# Minibinder mutations against a Roseobacteraceae ribosomal-protein-alanine N-acetyltransferase

The binder covered a stretch of β-sheet and neighboring loops on the target, a ribosomal-protein-alanine N-acetyltransferase from Roseobacteraceae. This surface mixed exposed hydrophobic side chains with acidic and basic ones. All structures and binding effects described here, however plausible, were computed and not measured.

Target sequence: MTADQMAHIHAAAFVQERGWTADEFTQLLGQKFVHPFTTEGGFALTRTLAGESELLTLAVSPLFQRHGIARSLLATWLAAVRSEADVAFLEVAADNHAAIALYQSAGFTRSGLRKAYYARNDATAVDAVLMSHALTRG

Starting binder sequence: QEEEEELERLFRRIERILERLKDDPRGIYFYAAFKKIKKKYDRGGNNKDELEELYRMLYKLLEKQ

Predicted complex (target, then binder):
Amino acid sequence: MTADQMAHIHAAAFVQERGWTADEFTQLLGQKFVHPFTTEGGFALTRTLAGESELLTLAVSPLFQRHGIARSLLATWLAAVRSEADVAFLEVAADNHAAIALYQSAGFTRSGLRKAYYARNDATAVDAVLMSHALTRG
Amino acid sequence: QEEEEELERLFRRIERILERLKDDPRGIYFYAAFKKIKKKYDRGGNNKDELEELYRMLYKLLEKQ
Repeated sequence: MTADQMAHIHAAAFVQERGWTADEFTQLLGQKFVHPFTTEGGFALTRTLAGESELLTLAVSPLFQRHGIARSLLATWLAAVRSEADVAFLEVAADNHAAIALYQSAGFTRSGLRKAYYARNDATAVDAVLMSHALTRG
Repeated sequence: QEEEEELERLFRRIERILERLKDDPRGIYFYAAFKKIKKKYDRGGNNKDELEELYRMLYKLLEKQ
């Protein structure tokens, strides 16, 4: 999956906020500690640094939603980092109830809040919910 | 040693940024990463890449303030 494909999927999946550009994905993919997990129709971009693994974004094309792709990408990420990370964490818009429910079903719990963090195209900012999943190294 | 002094300056810069970000709820994870990198360094490990990446990441977060 190319940076252009990632930008296209991201823009289609995140219609209420700024889509990340192909240049932004190119820069992230060039970073040593950033690791993509990809499948047809979706991707997760992660950064694992010194035992702390962050989900930077998770995007699934609207054409492939409801096929368990997001859950599968989360499972692949967590499995890949379980031996090298102590915690997985992410931020999600407080009004993205579907994503929050998905993350909770995958074992994430709420651990913090950043007020009015996500800008919206309609100018109403939305809080960021911090979620985390403790990992046990084998 | 010039490289060792450079790394010590970088450690201090990161500590200052972490203090400025102490109200960020992600700070727990950034600080945990910093402590693990420092622990590797104290044991003689070479982890300059991790330290530089942590600095770059934190600096970008501070710029968006």

The 65-residue binder met the target through its second and third helices and the loop before helix 2. Each mutant was compared with its parent, the best design up to that point. Mutations always refer to the binder.

## p.Ala33Arg/p.Leu54Val

Predicted affinity after p.Ala33Arg/p.Leu54Val fell sharply relative to the parent, and no reliable pose emerged. Ala33 in helix 2 had grazed target Leu49, Ala50 and Glu52, while Leu54 in helix 3 had rested on target Leu49. Crowding by arginine or lost packing with valine could have been responsible.

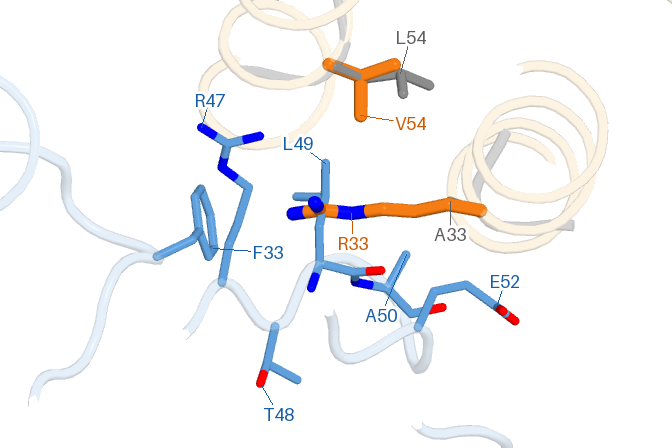
p.Ala33Arg/p.Leu54Val is overlaid on the parent's pose near target Leu49, Ala50 and Glu52, with old side chains gray, new ones orange and target residues blue. Dashes in these pictures mark polar contacts in a single prediction; the text counts only contacts that most of the models share.

## p.Tyr29His/p.Met57Leu

For p.Tyr29His/p.Met57Leu, the predicted binding verdict was strongly favorable, and this mutant became the parent. In helix 2, Tyr29 had lain against target Glu52, Val87, Phe89 and Leu130 and hydrogen-bonded to Ser132. The smaller histidine kept Val87 and Phe89 and hydrogen-bonded to Glu52, perhaps suiting this partly hydrophobic, partly acidic patch better. In helix 3, Leu57 packed against target Arg47 as methionine had. Neither mutation was tested alone.

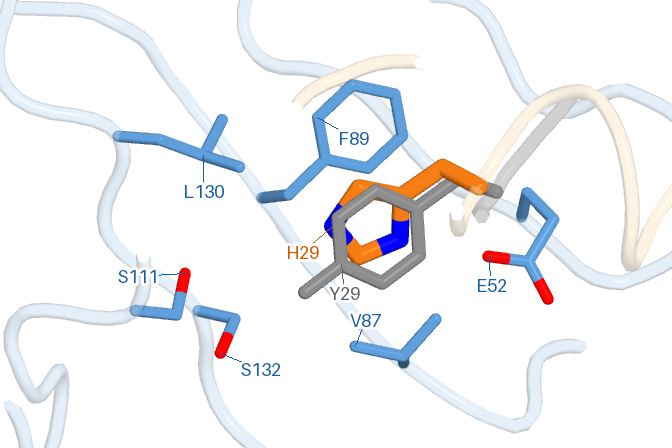
p.Tyr29His is shown with target Glu52, Val87, Phe89 and Ser132.

## p.Ala33Tyr

The p.Ala33Tyr mutant was a large predicted regression from the parent and had no dependable pose. Alanine had sat just within reach of target Leu49, Ala50 and Glu52, probably leaving too little room for a rigid ring.

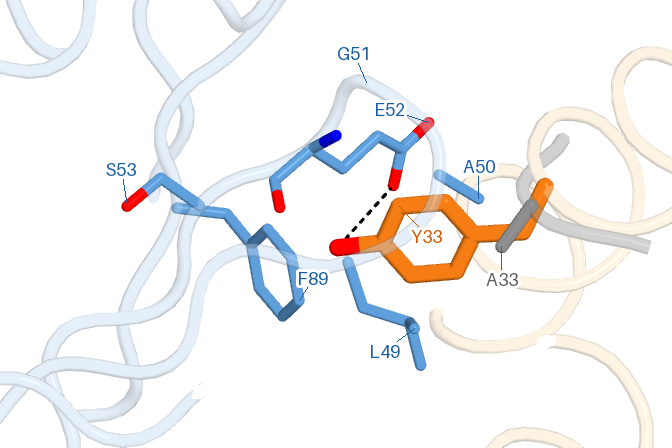
p.Ala33Tyr is shown with target Leu49, Ala50 and Glu52.

## p.His29Gln/p.Leu57His

In the model, p.His29Gln/p.Leu57His appeared to impair binding severely, leaving the binder's placement uncertain. Glutamine removed the ring that had lain on target Val87 and Phe89, and histidine put a polar group where leucine had met target Arg47. Either could have weakened the packing.

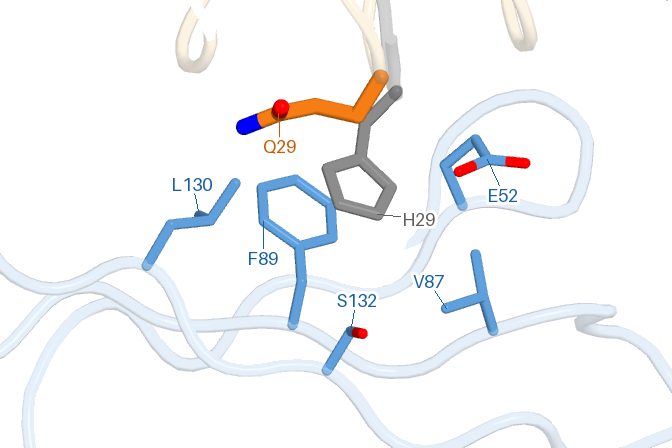
p.His29Gln is overlaid on the parent's pose beside target Glu52, Val87 and Phe89.

## p.Asp24Trp/p.His29Leu

When p.Asp24Trp/p.His29Leu was modeled, the complex was destabilized. In the loop, Asp24 had only brushed target Arg114 in this parent, whereas tryptophan lay against Arg114 and Tyr117. Leu29 touched target Glu52, Phe89 and Leu130 but could not hydrogen-bond to Glu52. The added hydrophobic contact may not have compensated for losing two polar side chains.

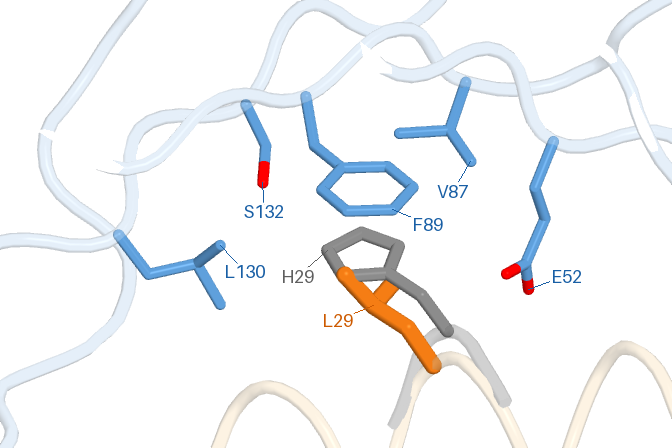
p.His29Leu is shown with target Glu52, Phe89 and Leu130.

## p.Arg56His

Predicted affinity after p.Arg56His stayed near the parent's. Arg56 in helix 3 had hydrogen-bonded to target Gln31 but also sat near the like-charged target Arg47. Histidine made no lasting contact, so the lost bond and the relieved repulsion may have canceled, or both may have been minor.

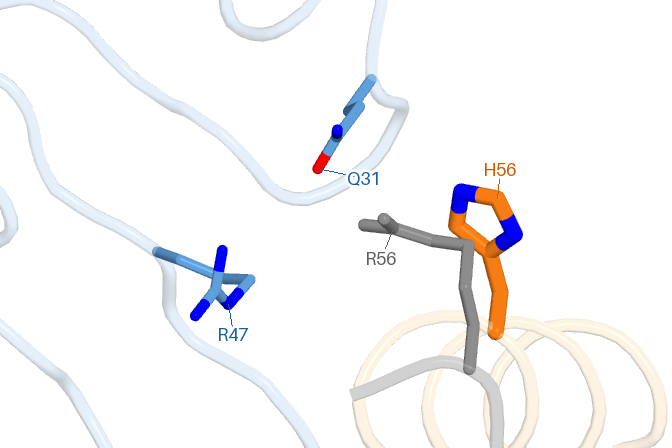
p.Arg56His is shown with target Gln31 and Arg47.

## p.Lys36Ala

For p.Lys36Ala, the computed binding verdict was neutral. Lys36 in helix 2 had formed salt bridges with target Glu52 and Asp86 and a hydrogen bond to the backbone of target Ala50. Alanine kept only the packing against Ala50. Exposed salt bridges often add little because water competes for the charges, which may have applied here.

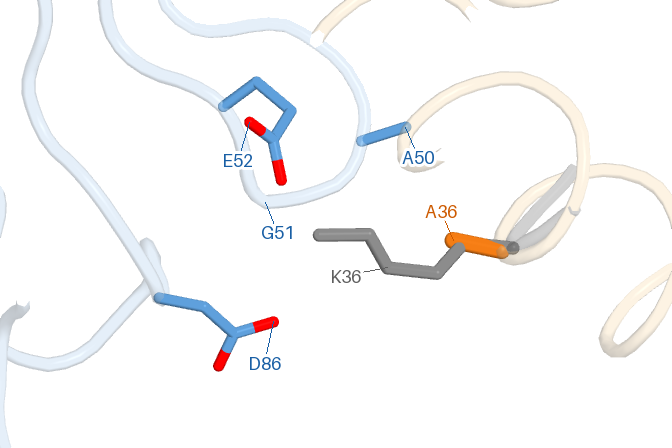
p.Lys36Ala is shown with target Ala50, Glu52 and Asp86.

## p.Lys36Asn

The p.Lys36Asn mutant showed essentially no predicted change from the parent. Asparagine retained the packing and backbone hydrogen bond at target Ala50 but neither salt bridge, again suggesting that the charge was dispensable.

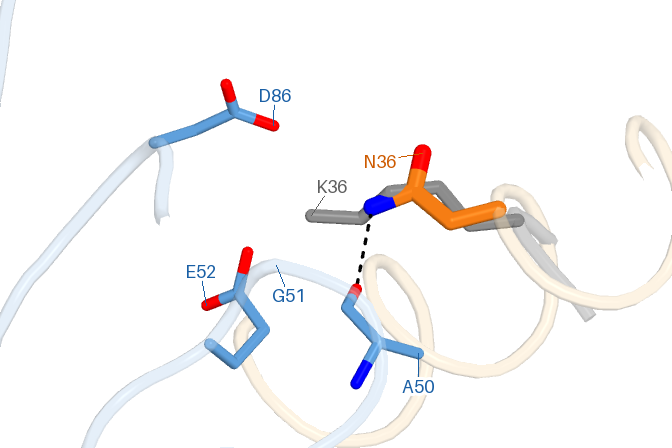
p.Lys36Asn is shown with target Ala50, Glu52 and Asp86.

## p.Arg56Glu

In the model, p.Arg56Glu appeared to have little effect on binding. Glutamate lost the hydrogen bond to target Gln31 and formed no stable pair with target Arg47. Tolerance of a charge reversal suggested that position 56 contributed little.

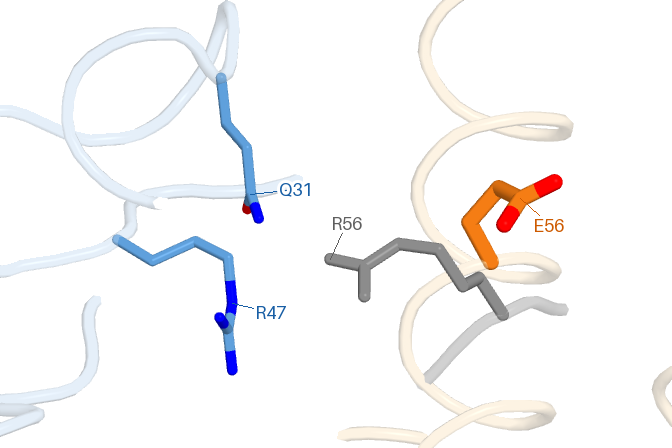
p.Arg56Glu is shown with target Gln31 and Arg47.

## p.Ala33Phe

When p.Ala33Phe was modeled, the complex was greatly destabilized, with no credible pose. Phenylalanine lacks tyrosine's hydroxyl yet fared similarly, pointing to the ring itself as a poor fit beside target Leu49, Ala50 and Glu52.

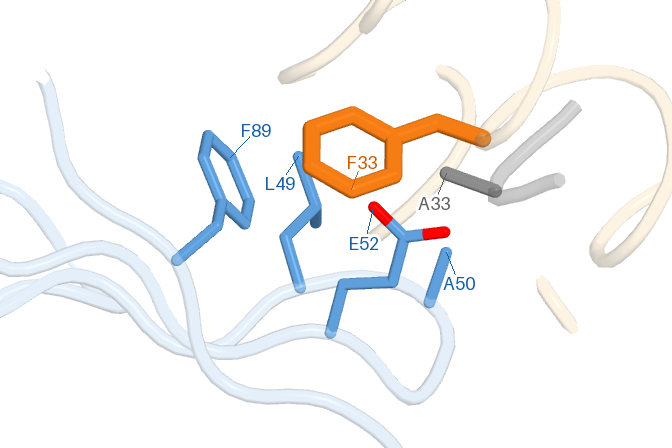
p.Ala33Phe is shown with target Leu49, Ala50, Glu52 and Phe89.

## p.Leu54Val/p.Leu57Arg

Predicted affinity after p.Leu54Val/p.Leu57Arg dropped steeply, and the pose was unresolved. The two leucines had packed against target Leu49 and Arg47, respectively. Valine is shorter and less suited to a helix, while arginine would have brought a like charge toward Arg47. Their separate effects remained unknown.

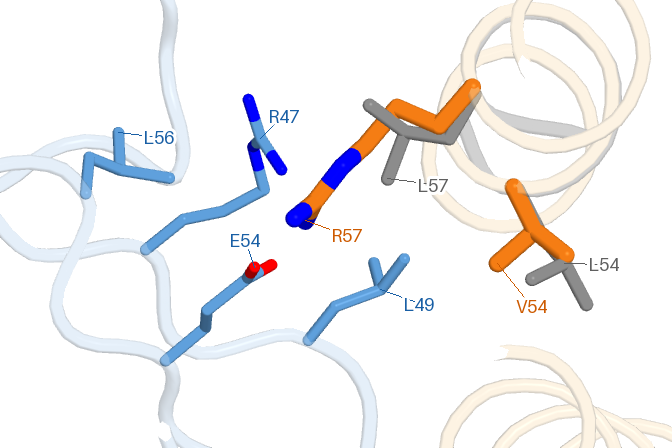
p.Leu54Val/p.Leu57Arg is overlaid on the parent's pose near target Arg47 and Leu49.

## p.Arg26Lys

For p.Arg26Lys, the predicted binding verdict was favorable, and this mutant became the parent. Early in helix 2, Arg26 had formed a salt bridge with target Glu91 and pressed against target Arg114. Lysine bridged both Glu54 and Glu91 of the target and packed against Phe89 and Leu130, although it remained near the like-charged Arg114. Its slimmer tip probably reached the acidic pair more easily.

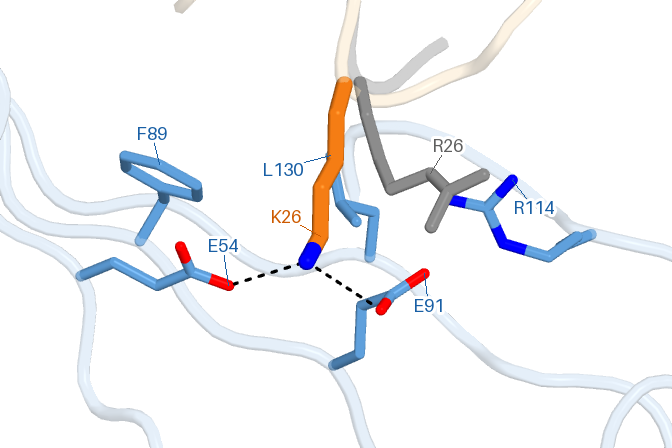
p.Arg26Lys is shown with target Glu54, Phe89, Glu91, Arg114 and Leu130.

## p.Glu5Arg/p.Leu7Gln

The p.Glu5Arg/p.Leu7Gln mutant was predicted to bind about as well as the parent. Both positions lay in helix 1 and had no persistent contact with the target before or after, which likely explained the tolerance.

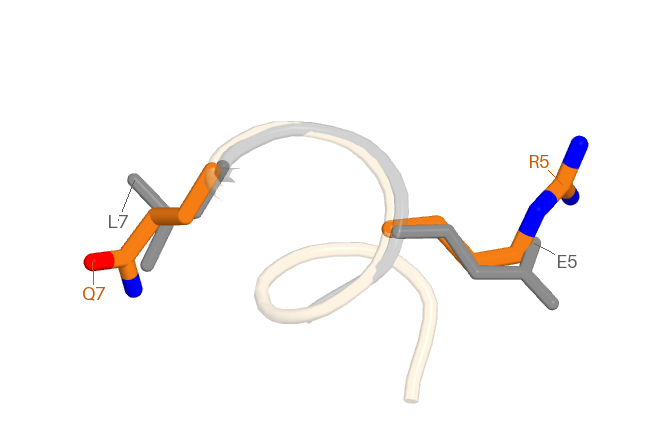
p.Glu5Arg/p.Leu7Gln is shown with no target residue near enough to draw.

## p.Pro25Leu/p.Lys36Gly

In the model, p.Pro25Leu/p.Lys36Gly appeared to impair binding. Pro25 in the loop had rested on target Gly112, Leu113, Arg114 and Leu130, and leucine added Glu91 and Ala128. Gly36 lost all of lysine's contacts, including the packing on target Ala50 that alanine and asparagine had kept. That loss, glycine's tendency to loosen helices, or a more flexible loop could have outweighed the new contacts.

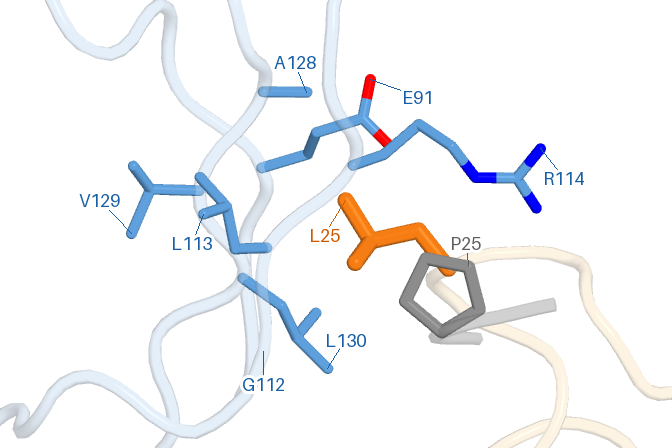
p.Pro25Leu is shown with target Glu91, Gly112, Leu113, Arg114, Ala128 and Leu130.

## p.Lys36Ala/p.Lys64Gln

When p.Lys36Ala/p.Lys64Gln was modeled, the complex was largely unaffected. Ala36 again gave up lysine's polar contacts while staying against target Ala50. At the end of helix 3, lysine and glutamine alike only skimmed target Tyr117, so little seemed at stake there.

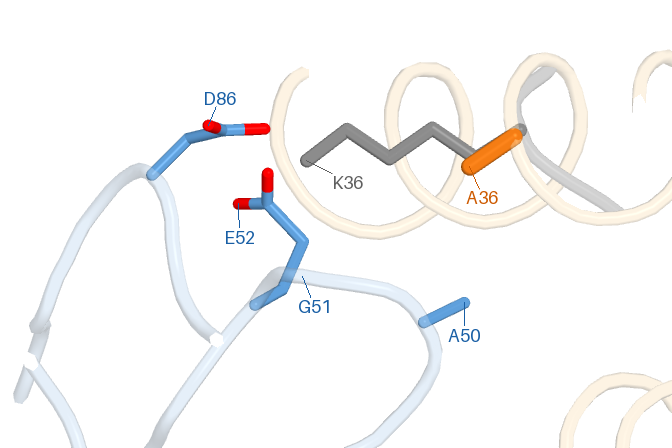
p.Lys36Ala is shown with target Ala50, Glu52 and Asp86.

## p.Pro25Trp/p.Leu61Tyr

Predicted affinity after p.Pro25Trp/p.Leu61Tyr was maintained. Tryptophan left target Gly112 but spread onto Glu91, Tyr117, Ala128 and Val129, while binder Lys26 lost its packing on target Phe89. Tyr61 in helix 3, like leucine, hardly reached target Arg114. The loop position evidently had room for bulk, but the wider contact brought no net gain in this pair.

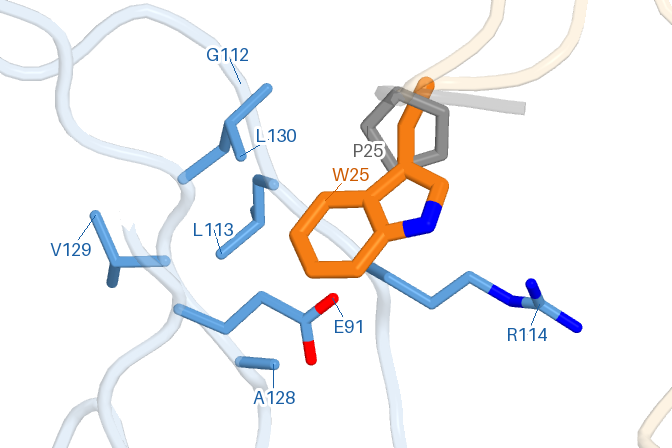
p.Pro25Trp is shown with target Glu91, Leu113, Arg114, Ala128, Val129 and Leu130.

## p.Ala33Met

For p.Ala33Met, the computed binding verdict was neutral. Methionine packed against target Leu49, Ala50, Glu52 and Phe89, probably bending into a space that the aromatic rings could not fit. Any benefit may have been offset nearby, as binder His29 lost target Val87 and binder Lys36 lost its salt bridge to target Glu52.

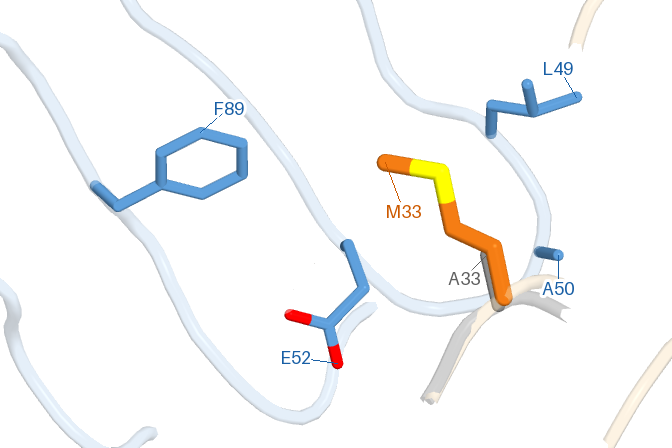
p.Ala33Met is shown with target Leu49, Ala50, Glu52 and Phe89.

## p.Ile37His

The p.Ile37His mutant was a large predicted regression from the parent. Ile37 in helix 2 had packed against target Ala50, whereas histidine hydrogen-bonded to target Asp86. Helix 3 also lost contacts: binder Asp49 with target Phe33, binder Glu53 with target Arg47, and binder Leu54 with target Leu49. The polar ring may have shifted the binder, at a cost the new bond could not repay.

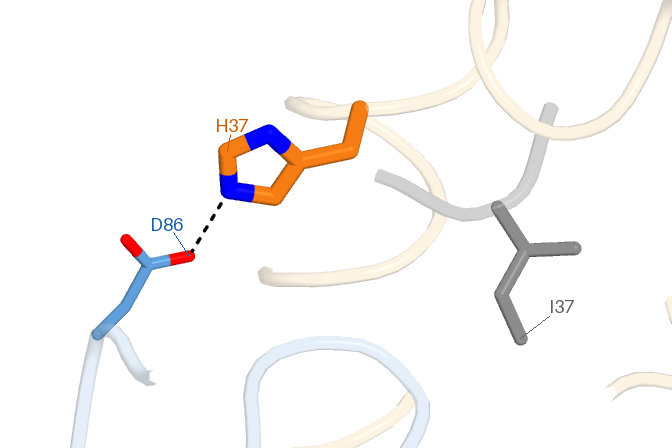
p.Ile37His is shown with target Asp86, with the parent overlaid on the new pose.

## p.Asp24Gly

In the model, p.Asp24Gly appeared to impair binding. In this parent, Asp24 had formed a salt bridge with target Arg114, which glycine scarcely contacted. Binder Lys26 also lost its salt bridge to target Glu91. The aspartate may have both balanced Arg114's charge and steadied the loop leading to Lys26.

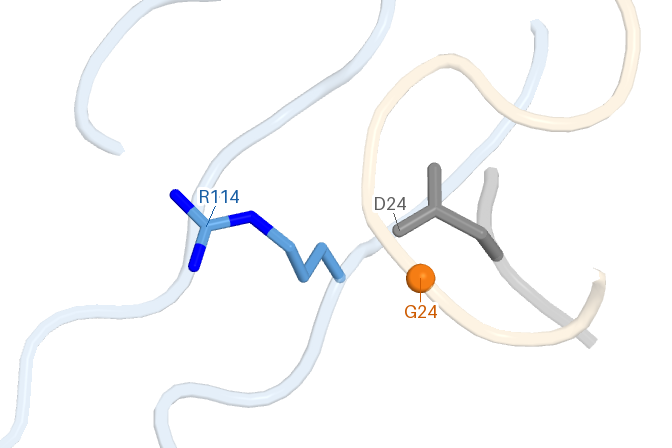
p.Asp24Gly is shown with target Arg114.

## What the predictions favored on this target

The best design was p.Arg26Lys/p.Tyr29His/p.Met57Leu. It was predicted to bind far better than the starting binder, with a confidently modeled interface.

Its sequence: QEEEEELERLFRRIERILERLKDDPKGIHFYAAFKKIKKKYDRGGNNKDELEELYRLLYKLLEKQ

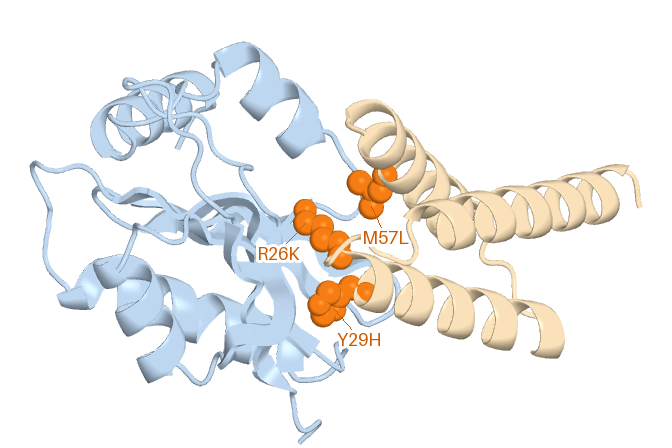
The whole final complex is shown with the target pale blue, the binder pale orange and side chains that differ from the start as orange spheres.

The predictions favored an acid at binder position 24 facing target Arg114, and a lysine at 26 bridging target Glu54 and Glu91. They also favored a hydrophobic residue at 37 against target Ala50. His29, bonded to target Glu52 and lying on Val87 and Phe89, belonged to the best combination, as did Leu54 and Leu57 against target Leu49 and Arg47, although these three were only ever mutated in pairs. Binder Asp49, Glu50 and Glu53 met target Lys32, Phe33, Arg47 and Leu49 but were never varied.

Position 33 accepted alanine or flexible methionine, while 36 did not need its charge and 56 tolerated a charge reversal. The models argued against aromatic rings at 33, histidine at 37 and glycine at 24. With less certainty, they disfavored valine at 54, histidine or arginine at 57, and glycine at 36. Extra contacts alone did not reliably improve predicted binding.